Engineer: How does a nanobody grip a helical surface that mixes greasy side chains with acidic ones? It has to cover the former without stranding the latter. The target is a TPM domain-containing protein from Rubritalea.

Target: MHLSAEECPHCGLVLAQLDELYAGFDRTVRRPHDAAGVLRVADRKRVTKWIARAERAFPQLYFCVATCSLSDEQNIRSYGFWLMNRGEFKDIPESASEDGCVMLLIDVNRKEVCLHVGYLLDAAMNEEESFDALTIGHPYLLESNFMHSIEVMLGGVRKYVKRLRRKARRLAK

Starting nanobody: QVQLQESGGGLVQPGGSLRLSCAASGSLSSSASMGWYRQPPGKQREWVATINRRGTPYYADSVKGRFAISRDNAKNTVYLQMNDLKPEDTAVYYCNAFDGGRNSWGQGTQVTVSS

Predicted complex (target, then binder):
């Protein structure tokens, strides 16, 4: 995603200001990207397997599952915007479009979640529909059952991405 | 800001029924997810049921078949019909709204299931 003004649509700050706000955060984005440290080794392996299956089904896309722990001055949407614009995403399949990111982002501190997509799906995405896809996993997030929340949410994400890809192909015509 | 007000709690015998209501006031969008949580005595708050903006319900295993969540968007109200109540259903019941990534909570209503 490229913005002429480099301004976050969720908070109004420019990328340079977000660089300061998130200076302590790792910009190397692994999959999963467990910045909050809540996933055990076995959990990370389960996420990696899910990603591999999803990327076989959607060769032009790549998936990231990210956790973070945000302070009161930070916002999950601006963090996601910053990470999408500043992050160096690792181990991306050669078949994937650089604009084909699908990122499930979880703030373990505030118990918030959102779905970020790159340019390939952006025009087809509806934020309200993305939250519908995450709804069934949200109760487990509120209980701090992070891995179960992620598994349930990823099921919703896969179904939603399937619809988004069909919609995006129609819009491109 | 959204404010949530629960009502309908009370004392009931095992096997009985109660209907909880949660009225939302303020700026709650029509796209909000609504839910019920409960906190049993001495335990952590646990999820009970969720209903999405389209009216699709989801339930915790412990209440499936006994509880029914519904919503009336015209009244900005969500309901929890609780049937075949058991002593383990005793808890403070909280309404939750999930709207635009933010959580709002009600103050809770006590449900006591006791002979």
């Amino acid at each position: 995603m490229h913005l002429s003004a480099e301004e976050c649509p969720h908070c109004g700050l420019v990328l340079a200001q977000l660089d300061e706000l998130y200076a302590g955060f790792d910009r190397t984005v692994r999959r999963p990207h467990d910045a909050a440290g809540v996933l055990r080794v076995a959990d990370r392996k389960r996420v990696t397997k899910w990603i591999a299956r999803a990327e076989r089904a959607f060769p032009q896309l790549y998936f990231c599952v990210a956790t973070c722990s945000l302070s009161d001055e930070q916002n999950i949407r601006s963090y996601g915007f910053w990470l999408m614009n500043r992050g160096e995403f690792k181990d991306i399949p050669e078949s994937a479009s650089e604009d084909g990111c699908v990122m499930l982002l979880i703030d373990v501190n505030r118990k918030e979640v959102c779905l970020h997509v790159g340019y390939l799906l952006d025009a087809a995405m509806n934020e309200e529909e993305s939250f519908d896809a995450l709804t069934i996993g949200h109760p487990y997030l509120l209980e701090s059952n992070f891995m179960h929340s992620i598994e349930v949410m990823l099921g919703g994400v896969r179904k939603y991405v399937k619809r988004l890809r069909r919609k995006a192909r129609r819009l491109a015509k | 800001q959204v404010q949530l007000q629960e009502s309908g709690g009370g004392l009931v015998q095992p096997g009985g029924s109660l209907r909880l209501s949660c009225a939302a006031s303020g700026s709650l969008s029509s796209s909000a997810s609504m839910g019920w949580y409960r906190q049993p005595p001495g335990k952590q708050r646990e999820w009970v049921a969720t209903i999405n903006r389209r009216g699709t319900p989801y339930y915790a295993d412990s209440v499936k078949g006994r509880f029914a969540i519904s919503r009336d968007n015209a009244k900005n109200t969500v309901y929890l019909q609780m049937n075949d109540l058991k002593p383990e259903d005793t808890a403070v019941y909280y309404c939750n709204a999930f709207d635009g990534g933010r959580n709002s909570w009600g103050q809770g209503t006590q449900v006591t299931v006791s002979s």

Analyst: Every structure and effect here comes from computation, with no experimental confirmation. Numbering is sequential along each chain. Initially, the binder's F98 in CDR3 rests against target V113, F131 and H138, while R53 and R54 in CDR2 form salt bridges with target D132. Framework residues Y37, W47 and W105 together cover target P139 and L142.

Engineer: What happens with R53K and F98S?

Analyst: Predicted affinity is about the same, so the starting design remains the current lead. The pose shifts, however. K53 lacks the salt bridge to target D132, and S98 only grazes target I136 and P139. These losses don't explain the even result.

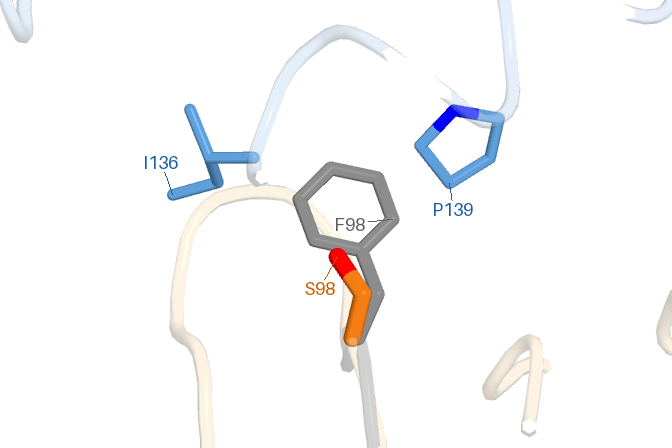
F98S near target I136 and P139, with the old binder laid onto the new pose, the old side chain gray, the new orange and target residues blue. These views use one predicted model apiece and draw its polar contacts as dashes; the text counts only contacts that most of the models share.

Engineer: And R53S with F98Y?

Analyst: This mutant is predicted to bind more weakly, and its placement is uncertain. Serine cannot form a salt bridge with target D132, and tyrosine brings a hydroxyl toward largely nonpolar neighbours. Either could contribute.

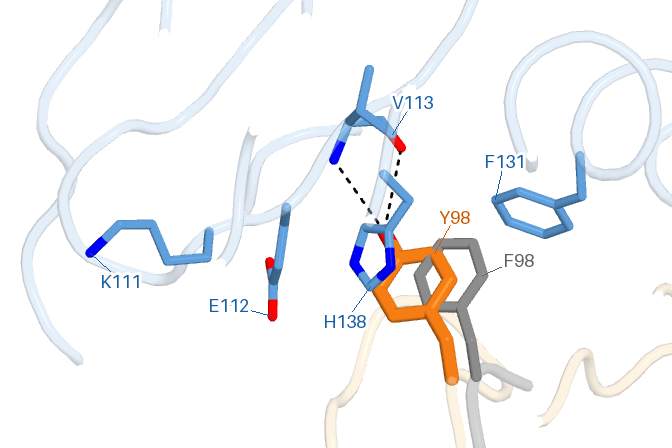
F98Y with target K111, E112, V113, F131 and H138.

Engineer: What about S31N and A32S in CDR1?

Analyst: Predicted affinity decreases. S31 lies against target E128, while A32 has no steady partner. Both changes add polar groups, but without a reliable pose the cause is unclear.

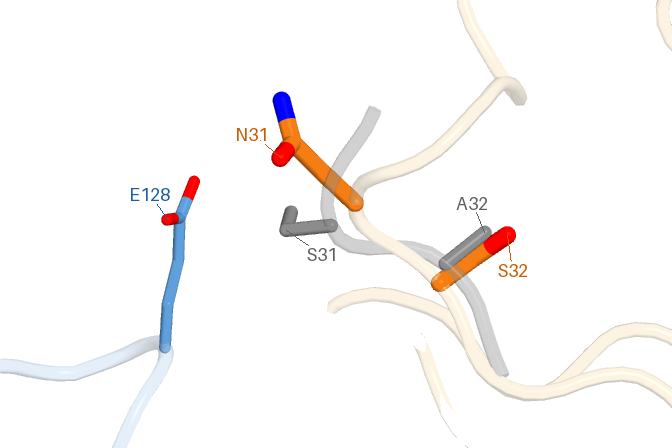
S31N and A32S with target E128.

Engineer: Suppose R53S comes with G101L?

Analyst: Predicted affinity is far lower, with no dependable arrangement. Besides removing the charge facing target D132, this puts a branched side chain where CDR3's G101 skims target R77, E112 and F131, perhaps crowding the loop.

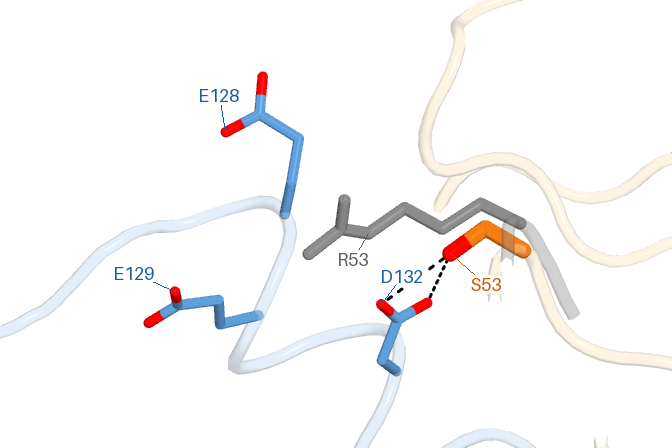
R53S with target E128, E129 and D132.

Engineer: How do S31M and N103Y fare?

Analyst: They are predicted to weaken binding greatly. Methionine replaces a small polar residue beside target E128, and tyrosine needs more room than CDR3's N103, which brushes target K111, H138 and L142. Poor fit is plausible, though the docking is unresolved.

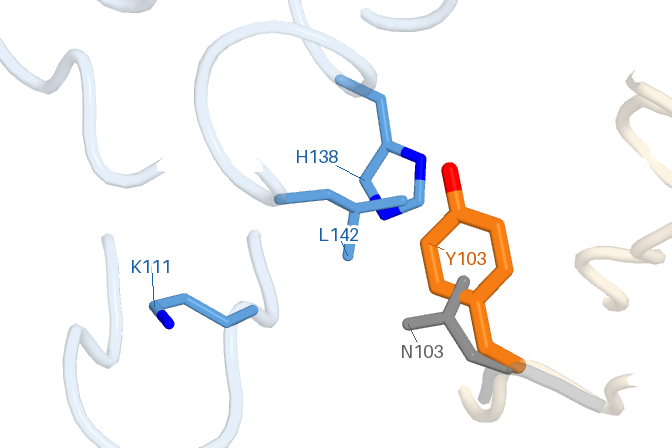
N103Y, laid onto the earlier design's pose, with target K111, H138 and L142.

Engineer: What if both CDR3 glycines gain rings, with G100Y and G101H?

Analyst: Predicted affinity is lower, and no clear pose emerges. In the current lead, G100 makes a backbone hydrogen bond to target R77. Neighbouring rings might stop the loop from approaching so closely.

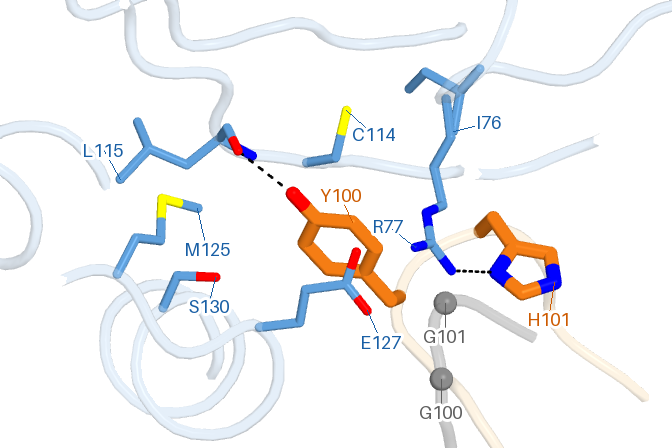
G100Y and G101H with target I76, R77, C114, L115, M125, E127 and S130.

Engineer: And G100R with R102A?

Analyst: Predicted affinity increases, making this the current lead. R100 keeps the backbone bond to target R77 and adds packing on F131, as arginine's long hydrocarbon stem allows. A102 settles against target E112, which R102 only grazed. The binder's R53 also gains a salt bridge to target E128. Neither change can be credited alone.

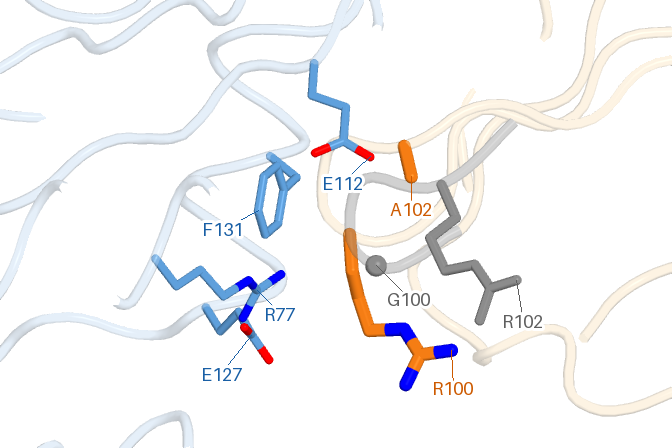
G100R and R102A with target R77, E112, E127 and F131.

Engineer: From there, what do R100S and G101K do?

Analyst: The mutant is predicted to bind much more weakly and has no trustworthy pose. Serine is probably too short to cover target F131. G101 in the current lead hydrogen-bonds backbone to backbone with target V113, a close pairing that lysine could disturb.

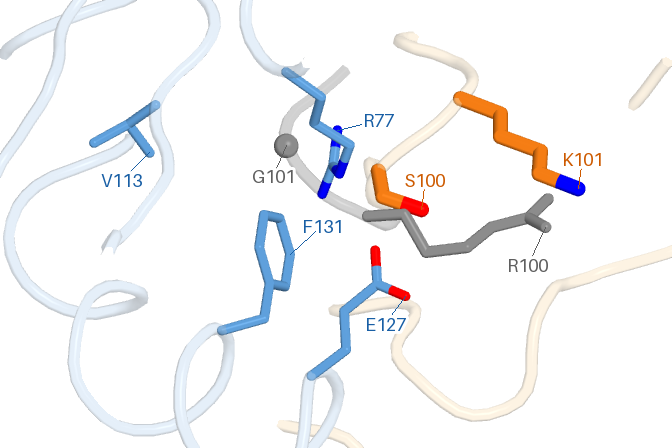
R100S and G101K with target R77, V113, E127 and F131.

Engineer: How about R100G with N103L?

Analyst: Predicted affinity decreases sharply, and the placement is unclear. Returning to glycine removes the side chain lying on target F131. Leucine is about asparagine's size, but lacks the amide with which N103 can hydrogen-bond to the backbone of target K111.

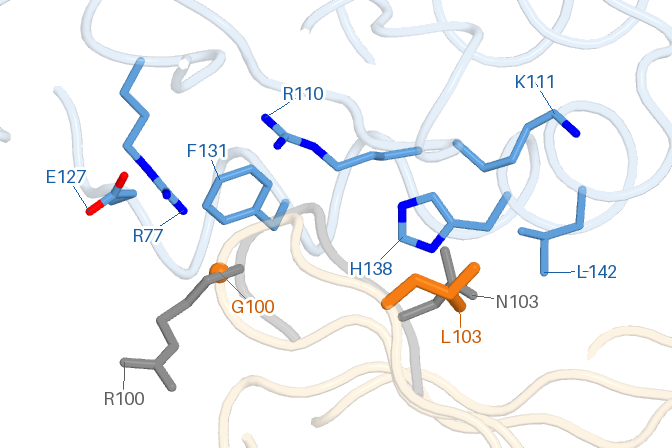
N103L and R100G with target R77, R110, K111, E127, F131, H138 and L142.

Engineer: What comes of Y58F and R100W?

Analyst: Predicted affinity is much lower, without a settled pose. In CDR2, phenylalanine keeps the ring that meets target I136 but drops the hydroxyl. Rigid tryptophan may fit less easily than arginine by target R77 and F131, though the effects cannot be separated.

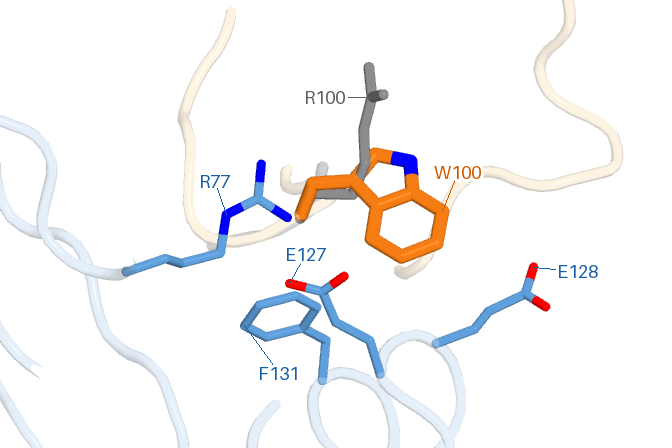
R100W with target R77, E127, E128 and F131.

Engineer: And G101M with N103Q?

Analyst: This pair is predicted to weaken binding severely, leaving the docking uncertain. Methionine may obstruct the backbone pairing with target V113. Glutamine keeps an amide, but its extra length could misalign the bond to target K111.

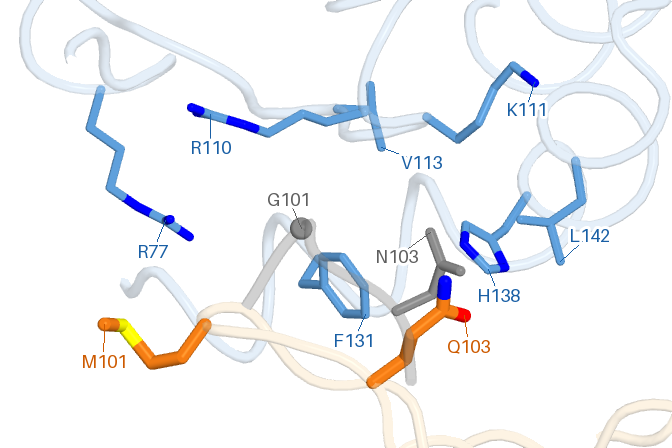
N103Q and G101M with target R77, R110, K111, V113, F131, H138 and L142.

Engineer: Back in CDR1, what about S29T and S31I?

Analyst: The mutant is predicted to bind far more tightly and becomes the current lead. Neither new residue touches the target steadily, and position 31 gives up its contact with target E128. Elsewhere, binder A32 now packs against target F131, S33 against T135, and F98 against L134. Binder S30 loses its hydrogen bond to target E128, and R54 its salt bridge to D132. The branched side chains may reshape the loop, trading polar links for closer packing.

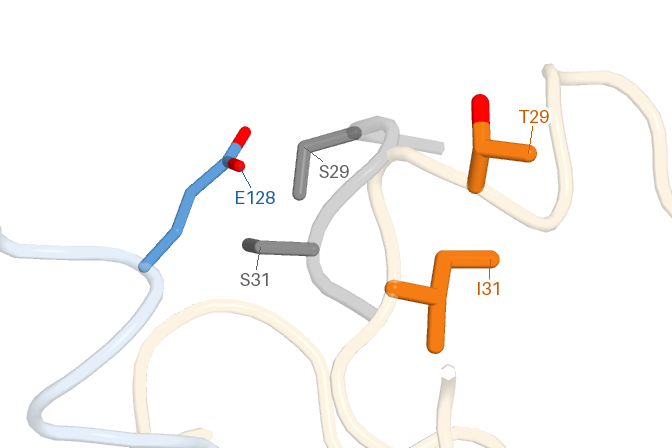
S31I and S29T with target E128.

Engineer: What follows from N96L and G101N in CDR3?

Analyst: Predicted affinity decreases steeply, despite new contacts. L96 leans on target L142, which N96 scarcely reached. N101 meets target I76 and hydrogen-bonds to E112, but the backbone pairing with V113 disappears. So does the packing just gained by binder A32, S33 and F98. R54 regains its bridge to target D132, while R100 sits near the like-charged target R77. The lost pairing and packing seem to outweigh the additions.

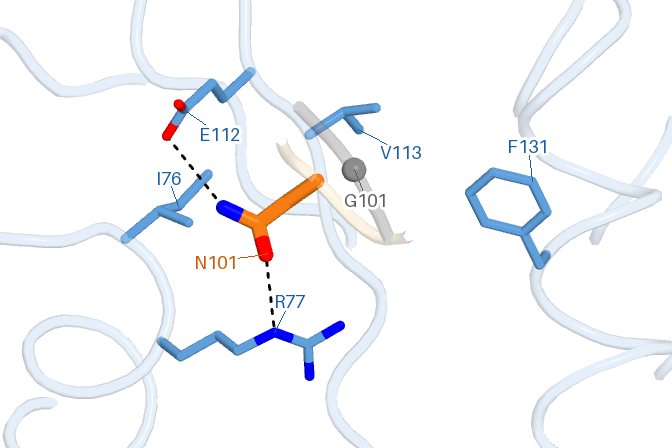
G101N with target I76, R77, E112, V113 and F131.

Engineer: And N96E with F98L?

Analyst: Predicted affinity is far lower, with no convincing pose. Glutamate brings a charge near target H138 and greasy L142. Leucine may not fill the space that F98 occupies among target V113, F131, L134, T135 and H138.

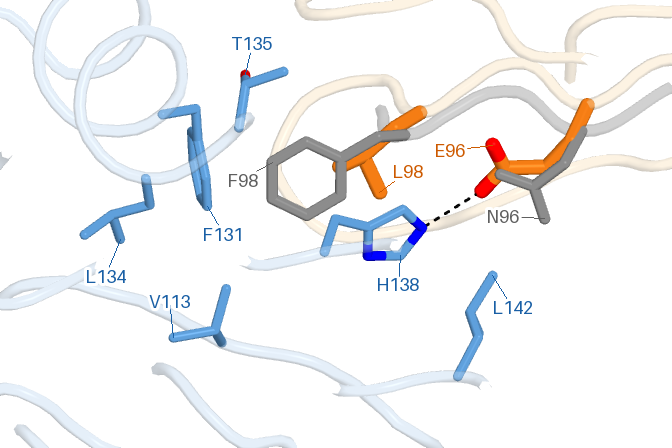
F98L and N96E with target V113, F131, L134, T135, H138 and L142.

Engineer: What about S33A and Y58R?

Analyst: They are predicted to strengthen binding, and both are kept. A33 still meets target T135, now without a hydroxyl to accommodate. R58 takes over tyrosine's contact with target I136, presumably through its stem, and framework W47 gains packing on target Y140. Which change matters more is unresolved.

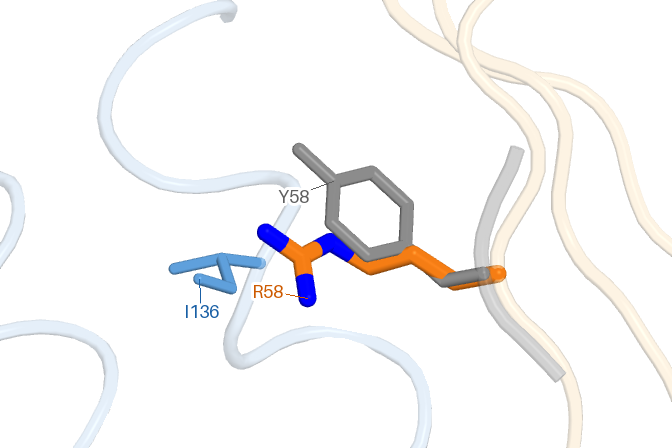
Y58R with target I136.

Engineer: Which design comes out best overall?

Analyst: That last mutant, carrying S29T, S31I, S33A, Y58R, G100R and R102A. Its predicted affinity is far higher than the start's, and its modelled interface is confident.

Final nanobody: QVQLQESGGGLVQPGGSLRLSCAASGSLTSIAAMGWYRQPPGKQREWVATINRRGTPRYADSVKGRFAISRDNAKNTVYLQMNDLKPEDTAVYYCNAFDRGANSWGQGTQVTVSS

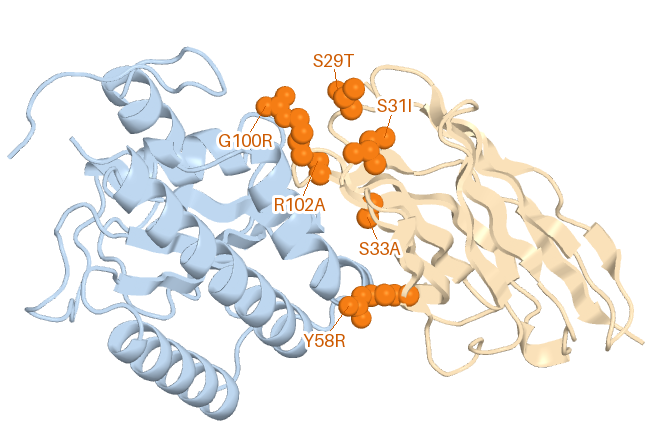
The final complex, with the target pale blue, the binder pale orange and side chains that differ from the start as orange spheres.

Engineer: So what does this target want from a binder?

Analyst: The predictions favor close packing along the helix from target F131 to L142. On the binder, that means phenylalanine at 98, small residues at 32 and 33, and aromatics at 37, 47 and 105. Arginine suits 53, facing target E128 and D132, and can also pack at 58 and 100, although R100 stays near target R77's positive charge. In CDR3, the predictions favor G101 pairing with target V113, a small A102, and N103 hydrogen-bonding to target H138 and the backbone of R110 and K111. Branched residues at 29 and 31 may help indirectly.

Because changes come in pairs, individual preferences remain inferences. Still, every mutant replacing G101 or N103 is predicted to bind more weakly, so avoid crowding that loop or sacrificing helix packing for extra polar contacts.